# Nanobody mutations against a Microviridae nonstructural protein

Target, a nonstructural protein from Microviridae sp. (possibly a single domain): MKTELYTIYDSVAQVHNKPFHQTNRNVAIRTTADLTNDPTTEVSKNPEHYSLFYLGTYDDTNASLELAEPMEHVLNCTELVQQ

Starting nanobody, numbered sequentially along the chain: QVQLVESGGGSVQAGGSLRLSCAASGNIDSLNLMGWFRQAPGKEREGVAALNLRSGYTYYADSVKGRFTVSLDNAKNTVYLQMNSLKPEDTALYYCAAMKSDDWYLWMDPEEYDYWGQGTQVTVSA

The predicted pose of the binder on its target:
């Protein structure tokens, strides 16, 4: 089974958070939207510092990792803020 | 089915304002989200703003935050896009679109929208 790999980039710290697996892009965006609107998270407190990136795919049948080159910027977390 | 009719496009100088309208008719109770997209020549269609018809929450692309406002007139089933401080880079064909699903977090993805208007041209001169 192939899964997709994503990170959330922190532009102030200049690091990507630990990669996470998602079934597809829509689920990755939903997860990010939940973080952006959850008042307990750092993302919700400073959404202008955070963005979602797609890294590639991972196939668990043979441990194949296929990276996007370059990694793909998906969205800025400010675009998911409920106003 | 649902029909969307845009109006309000036109030409304006940089710094000016325009208000776009999108009147919805038909089976509008099936809709959860209405949004605005734009497409400049040679570019892909991009999300501009959206309004969740159930919650009233609004969403904006970073490029238009603080300048554009989306709003709803429930009595007329009409969504508006107020565009202030217009720039030449805002020049595009603007589309109204509507989504049946409640997947508001996908508001920027044109493939998630079920109904589309024919578009209205906005031209901003320097």
């Amino acid at each position: 089974m192939k899964t997709e790999l994503y990170t959330i980039y922190d532009s102030v710290a200049q690091v990507h958070n630990k990669p996470f697996h998602q079934t597809n892009r829509n689920v990755a965006i939903r997860t990010t939207a939940d973080l952006t609107n959850d008042p307990t998270t750092e993302v919700s407190k400073n959404p202008e510092h955070y963005s979602l990136f797609y890294l590639g795919t991972y196939d668990d049948t043979n441990a194949s990792l296929e990276l996007a080159e370059p990694m793909e910027h998906v969205l800025n977390c400010t675009e998911l803020v409920q106003q | 089915q649902v029909q969307l009719v845009e109006s309000g496009g036109g030409s304006v100088q940089a710094g000016g304002s325009l208000r776009l309208s999108c009147a919805a008719s038909g089976n509008i109770d099936s809709l959860n989200l209405m949004g605005w997209f734009r497409q400049a020549p040679g570019k892909e269609r991009e999300g501009v703003a959206a309004l969740n018809l159930r919650s009233g929450y609004t969403y904006y692309a970073d490029s238009v935050k603080g300048r554009f406002t989306v709003s709803l007139d429930n009595a007329k089933n009409t969504v508006y896009l107020q565009m202030n401080s217009l720039k030449p880079e805002d020049t595009a064909l603007y589309y109204c679109a509507a989504m049946k699903s409640d997947d508001w977090y996908l508001w920027m993805d044109p493939e998630e929208y079920d109904y589309w208007g024919q578009g209205t041209q906005v031209t901003v001169s320097a």

All structures and binding effects described here were computed, not measured.

## Arg54 to Lys, Tyr57 to Lys, Glu112 to Phe

Predicted affinity decreased sharply from the starting nanobody, which remained the working design. In the binder's CDR2 loop, Tyr57 had rested against target Gln82 and Gln83, while Arg54 had no lasting contact. In CDR3, Glu112 had hydrogen-bonded to target Asn26, which a phenylalanine side chain cannot do. The candidate could not be placed reliably on the target, so its new contacts were unknown.

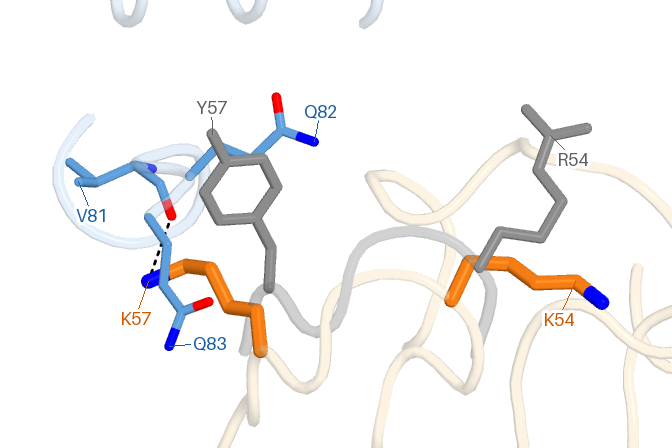
Tyr57 to Lys and Arg54 to Lys near target Val81, Gln82 and Gln83, with old side chains gray, new ones orange and target residues blue. Only one of the repeated predictions is pictured each time, with dashes for its possible hydrogen bonds; the discussion ignores those that don't recur across predictions.

## Tyr59 to Lys, Tyr105 to Phe, Leu106 to Ile

This candidate came out far behind in the prediction, with no dependable bound structure. Tyr59 in CDR2 had contacted target Val81 and Gln82. In CDR3, Tyr105 had covered target Ile29 and Arg30, and Leu106 target Asn26 and Ile29. Both CDR3 mutations were conservative, but their effects could not be separated from the new charge at 59.

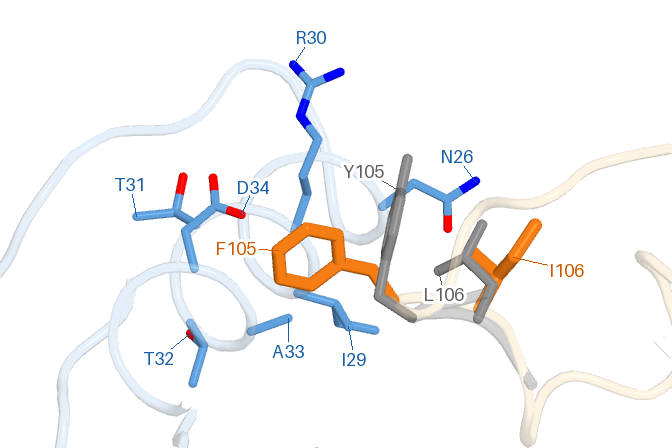
Tyr105 to Phe and Leu106 to Ile, overlaid on the working design near target Asn26, Ile29 and Arg30.

## Thr58 to Ile, Tyr59 to His, Tyr105 to Ile

These mutations were computed to be strongly unfavorable, and left the binding mode uncertain. Thr58 in CDR2 had shared a backbone hydrogen bond with target Gln83, which isoleucine could in principle keep. Losing the broad tyrosine rings at 59 and 105 may have mattered more.

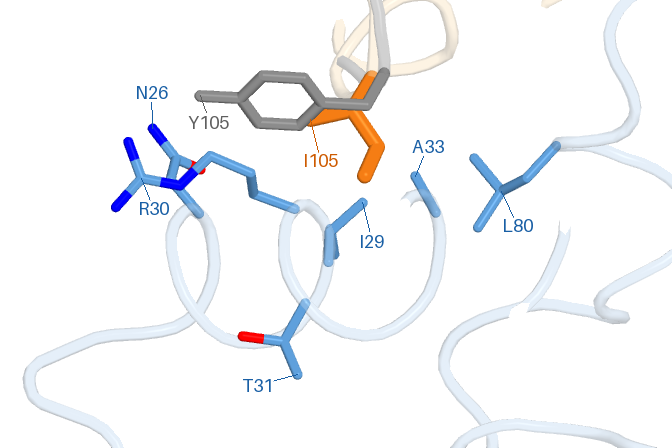
Tyr105 to Ile, overlaid near target Ile29, Arg30 and Ala33.

## Leu106 to Asn, Trp107 to His

The pair was predicted to be very damaging, and no convincing complex emerged. Asparagine put a polar amide where Leu106 had met the target's hydrophobic Ile29. Trp107 had hydrogen-bonded to the backbone of target Glu79, which the smaller histidine might not reach.

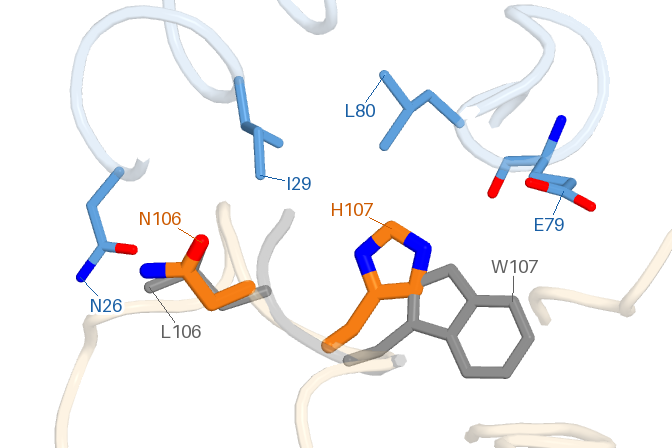
Leu106 to Asn and Trp107 to His, overlaid near target Ile29 and Glu79.

## Trp104 to Asn, Tyr105 to Asn

Predicted affinity fell steeply. Trp104 in CDR3 had spanned helical Ala33 and loop residue Gln82 of the target, with Tyr105 alongside on the helix. Small amides probably could not replace that aromatic surface, although the candidate's placement was too uncertain to show this.

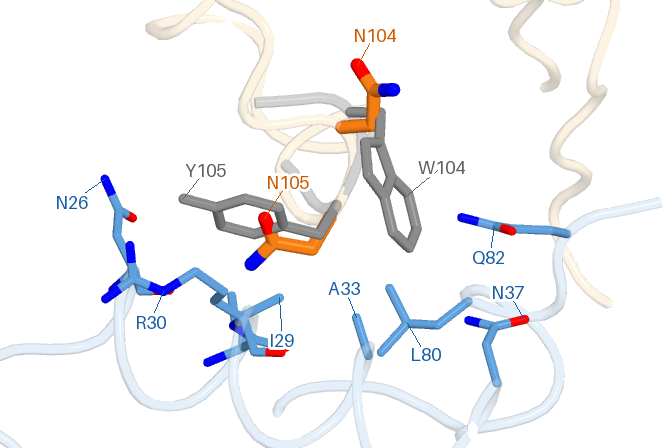
Trp104 to Asn and Tyr105 to Asn, overlaid near target Ile29, Ala33 and Gln82.

## Tyr105 to Gln, Leu106 to Phe

The prediction put this candidate far behind, without settling on a bound position. Both original residues had leaned on target Ile29. Glutamine removed a flat ring, while phenylalanine added bulk that may not have fitted leucine's place.

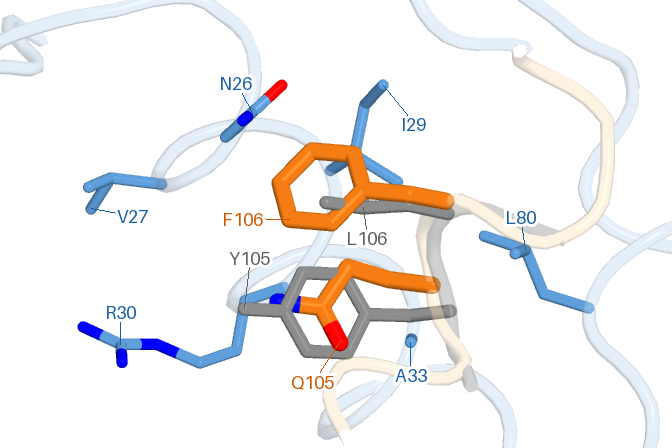
Tyr105 to Gln and Leu106 to Phe, overlaid near target Asn26, Ile29 and Arg30.

## Thr58 to His, Trp104 to Ile

The computed effect was highly unfavorable, with no trustworthy contacts to inspect. Because Thr58 had held target Gln83 through its backbone, position 104 seemed the likelier cause. Isoleucine is hydrophobic but may be too short to bridge target Ala33 and Gln82.

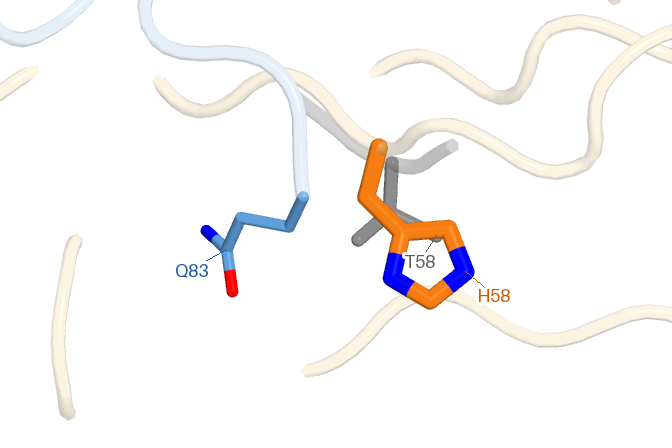
Thr58 to His beside target Gln83.

## Tyr57 to Lys, Met108 to Asp, Glu111 to Gly

This combination was predicted to be severely damaging, and its geometry was unresolved. Met108 in CDR3 had lain against target Glu79, where aspartate could cause charge repulsion. The candidate also lost the Tyr57 ring beside target Gln82 and Gln83. Glu111 had made no steady contact, though glycine could have loosened CDR3.

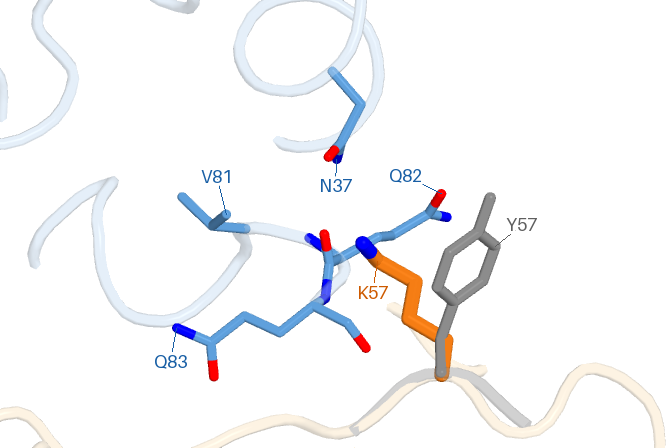
Tyr57 to Lys, overlaid near target Gln82 and Gln83.

## Trp104 to Asn, Leu106 to Thr, Glu112 to Asn

A large decrease in predicted affinity followed, with no reliable complex. Smaller, more polar residues at 104 and 106 presumably covered target Ala33 and Ile29 poorly. Shortening residue 112 may also have broken its hydrogen bond to target Asn26.

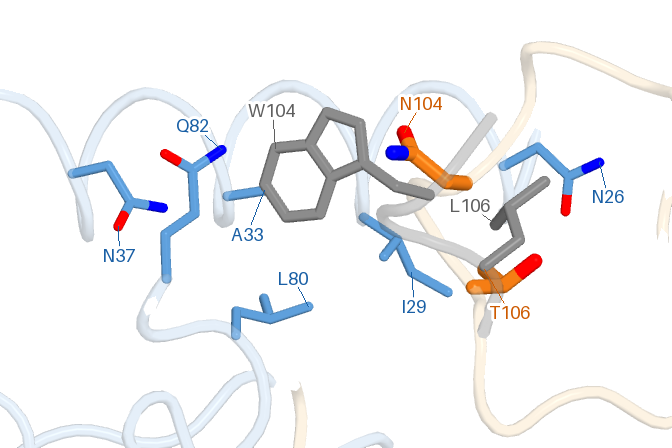
Trp104 to Asn and Leu106 to Thr, overlaid near target Ile29, Ala33 and Gln82.

## Tyr57 to Arg, Tyr59 to Ile

Predicted affinity increased, and this candidate became the working design. Arg57 kept tyrosine's contacts with target Gln82 and Gln83, plausibly because its long chain and flat guanidinium group suit polar amides. Ile59 only grazed target Glu79 and Val81, whereas Tyr59 had sat against Val81 and Gln82.

Elsewhere, the binder's framework residue Asp62 stopped packing against target Glu79, and Glu112 lost its hydrogen bond to target Asn26. These thinner contacts did not explain the gain, and neither mutation was tested alone.

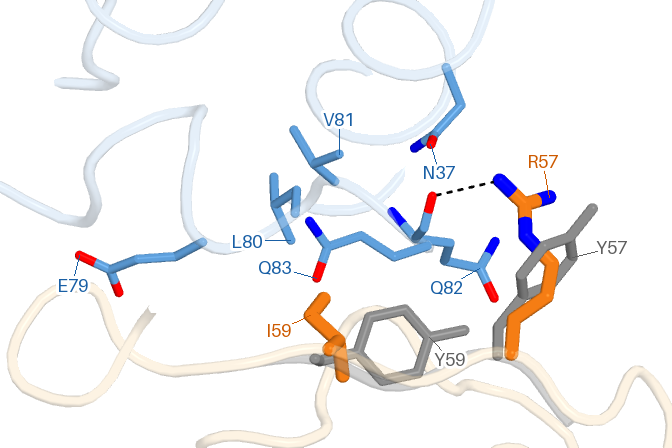
Tyr57 to Arg and Tyr59 to Ile near target Glu79, Val81, Gln82 and Gln83.

## Tyr105 to Gly, Leu106 to Ala

Against the new working design, the pair was computed to be very unfavorable and yielded no clear binding mode. It stripped away most of the side-chain surface that had covered target Asn26, Ile29 and Arg30, probably leaving CDR3 little hold on that part of the helix.

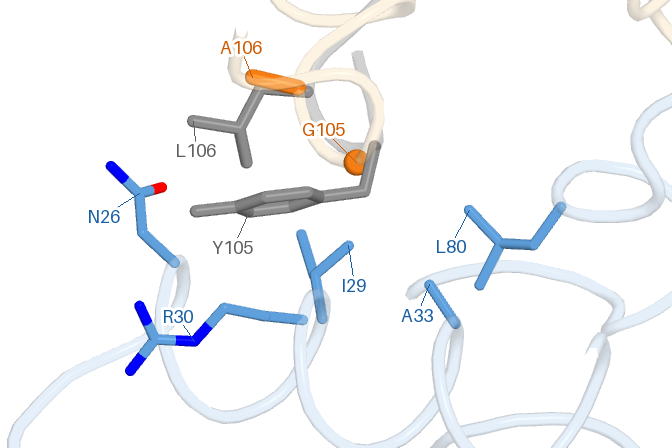
Tyr105 to Gly and Leu106 to Ala, overlaid near target Asn26, Ile29 and Arg30.

## Ile59 to Tyr, Ser101 to Asp

This candidate finished far behind in the prediction. Where Ile59 had made only glancing contact, the restored tyrosine lay against target Gln82 and hydrogen-bonded to it. Binder Asp62 regained its packing with target Glu79, but Arg57 lost its own with target Gln83. Residue 101 in CDR3 had no steady contact in either form.

The contacts did not account for so large a drop. Tyrosine may have disturbed Arg57, or the added negative charge may have unsettled CDR3.

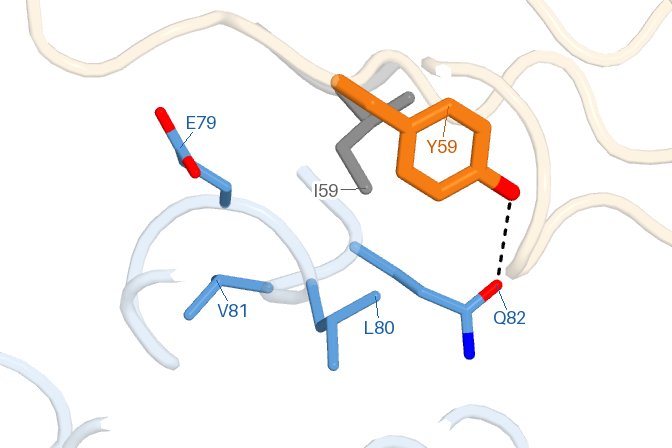
Ile59 to Tyr near target Glu79, Val81 and Gln82.

## Asn52 to Asp, Tyr105 to Arg, Glu112 to Ala

Predicted affinity decreased greatly, and the nanobody could not be positioned with confidence. Asn52 in CDR2 had only brushed target Gln82, as Glu112 had target Asn26. The more suspect mutation was at 105, which replaced an aromatic ring with a positive charge beside target Arg30.

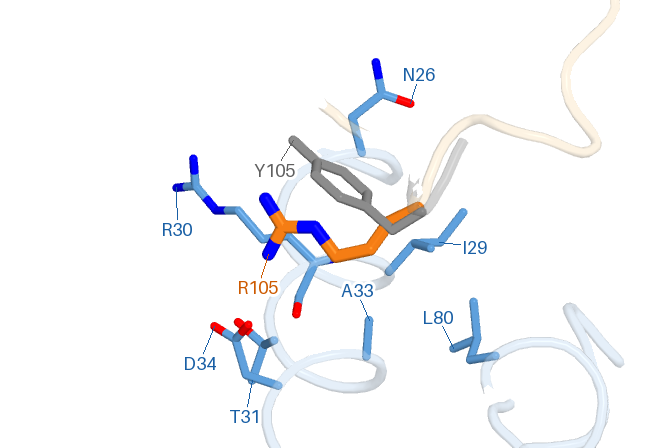
Tyr105 to Arg, overlaid near target Ile29, Arg30 and Asp34.

## Ser55 to Gly, Leu106 to Ala

These truncations were predicted to be highly damaging, with no credible bound arrangement. Ser55 in CDR2 had scarcely reached target Gln82, so losing leucine's contact with target Asn26 and Ile29 was the more plausible cause. Added flexibility from glycine could not be excluded.

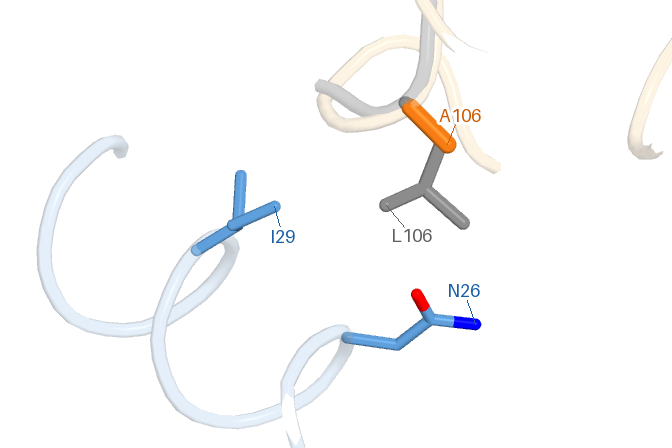
Leu106 to Ala, overlaid near target Asn26 and Ile29.

## Tyr105 to Trp, Trp107 to Lys

The candidate was computed to be strongly unfavorable, and its contacts could not be established. Tryptophan kept position 105 aromatic but may have been too large beside target Ile29 and Arg30. At 107, a flexible lysine replaced the rigid indole that had hydrogen-bonded to the backbone of target Glu79.

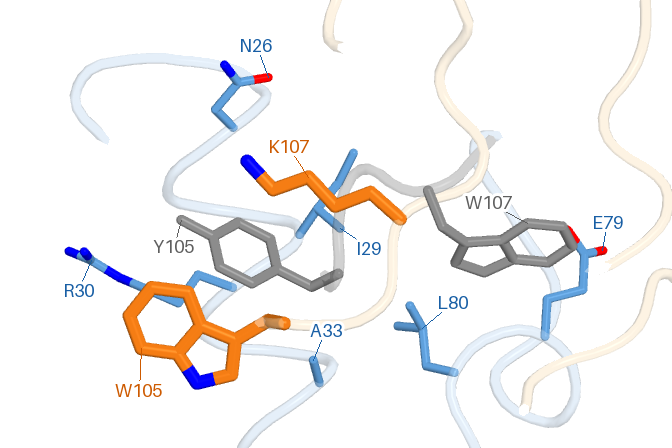
Tyr105 to Trp and Trp107 to Lys, overlaid near target Ile29, Arg30 and Glu79.

## Asp102 to Lys, Met108 to Lys, Glu112 to Gln

This candidate came out ahead in the prediction, and its CDR3 mutations were carried forward. Lys108 lay against target Glu79 as methionine had, and added a salt bridge to it. Residue 102 made no steady contact before or after, and Gln112, like the glutamate, only skimmed target Asn26. Binder Ile59 now settled against target Gln82, while Asp62 regained packing with target Glu79 and added a backbone hydrogen bond to it.

The salt bridge was the most direct explanation, consistent with the poor prediction for the candidate carrying Asp108. However, each mutation made CDR3 less negative, and none was isolated.

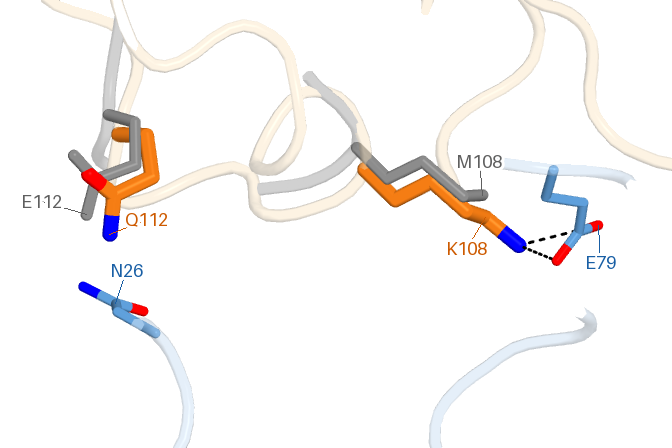
Met108 to Lys and Glu112 to Gln near target Glu79 and Asn26.

## The design with Arg57, Ile59, Lys102, Lys108 and Gln112

The best design overall: QVQLVESGGGSVQAGGSLRLSCAASGNIDSLNLMGWFRQAPGKEREGVAALNLRSGRTIYADSVKGRFTVSLDNAKNTVYLQMNSLKPEDTALYYCAAMKSKDWYLWKDPEQYDYWGQGTQVTVSA

It combined Tyr57 to Arg, Tyr59 to Ile, Asp102 to Lys, Met108 to Lys and Glu112 to Gln. It came out far ahead of the starting nanobody in the prediction, with moderate confidence in the modelled interface.

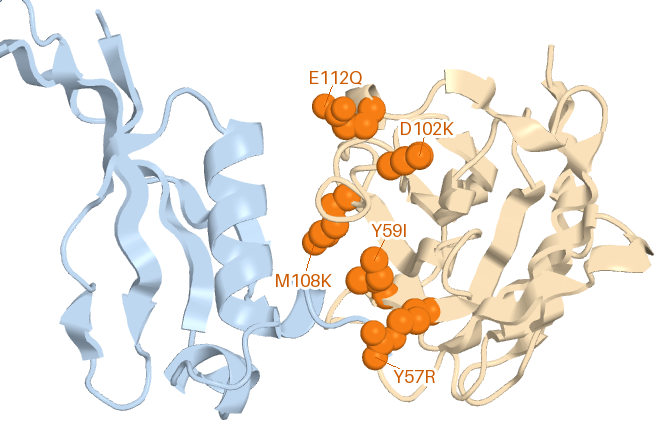
The final complex, with the target pale blue, the binder pale orange and side chains that differ from the start as orange spheres.

## What the predictions favored

On the target's helix, the predictions favored large aromatic and hydrophobic binder residues: Trp104 between target Ala33, Leu80 and Gln82, Tyr105 over Ile29, Arg30 and Ala33, and Leu106 against Asn26 and Ile29.

Around target Glu79, they favored Trp107 as a hydrogen-bond donor to the backbone and a long, positive side chain at 108. The binder's framework also took part, with Asp62 hydrogen-bonding to target Asn76 and Thr78 despite the like charge of Glu79 nearby, and Lys65 to the Thr78 backbone.

At target Gln82 and Gln83, the preferred binder pairing was Arg57 with Ile59, supported by Tyr60 and the Thr58 backbone. Lys57 appeared only in unfavorable combinations, so positive charge alone may not suffice there.

The predictions argued against an acid at 108, against combining Tyr59 with Asp101, and above all against altering Trp104 through Trp107. Every candidate that changed this stretch fell far behind, though each carried several mutations, so the cost of any single substitution remained an inference.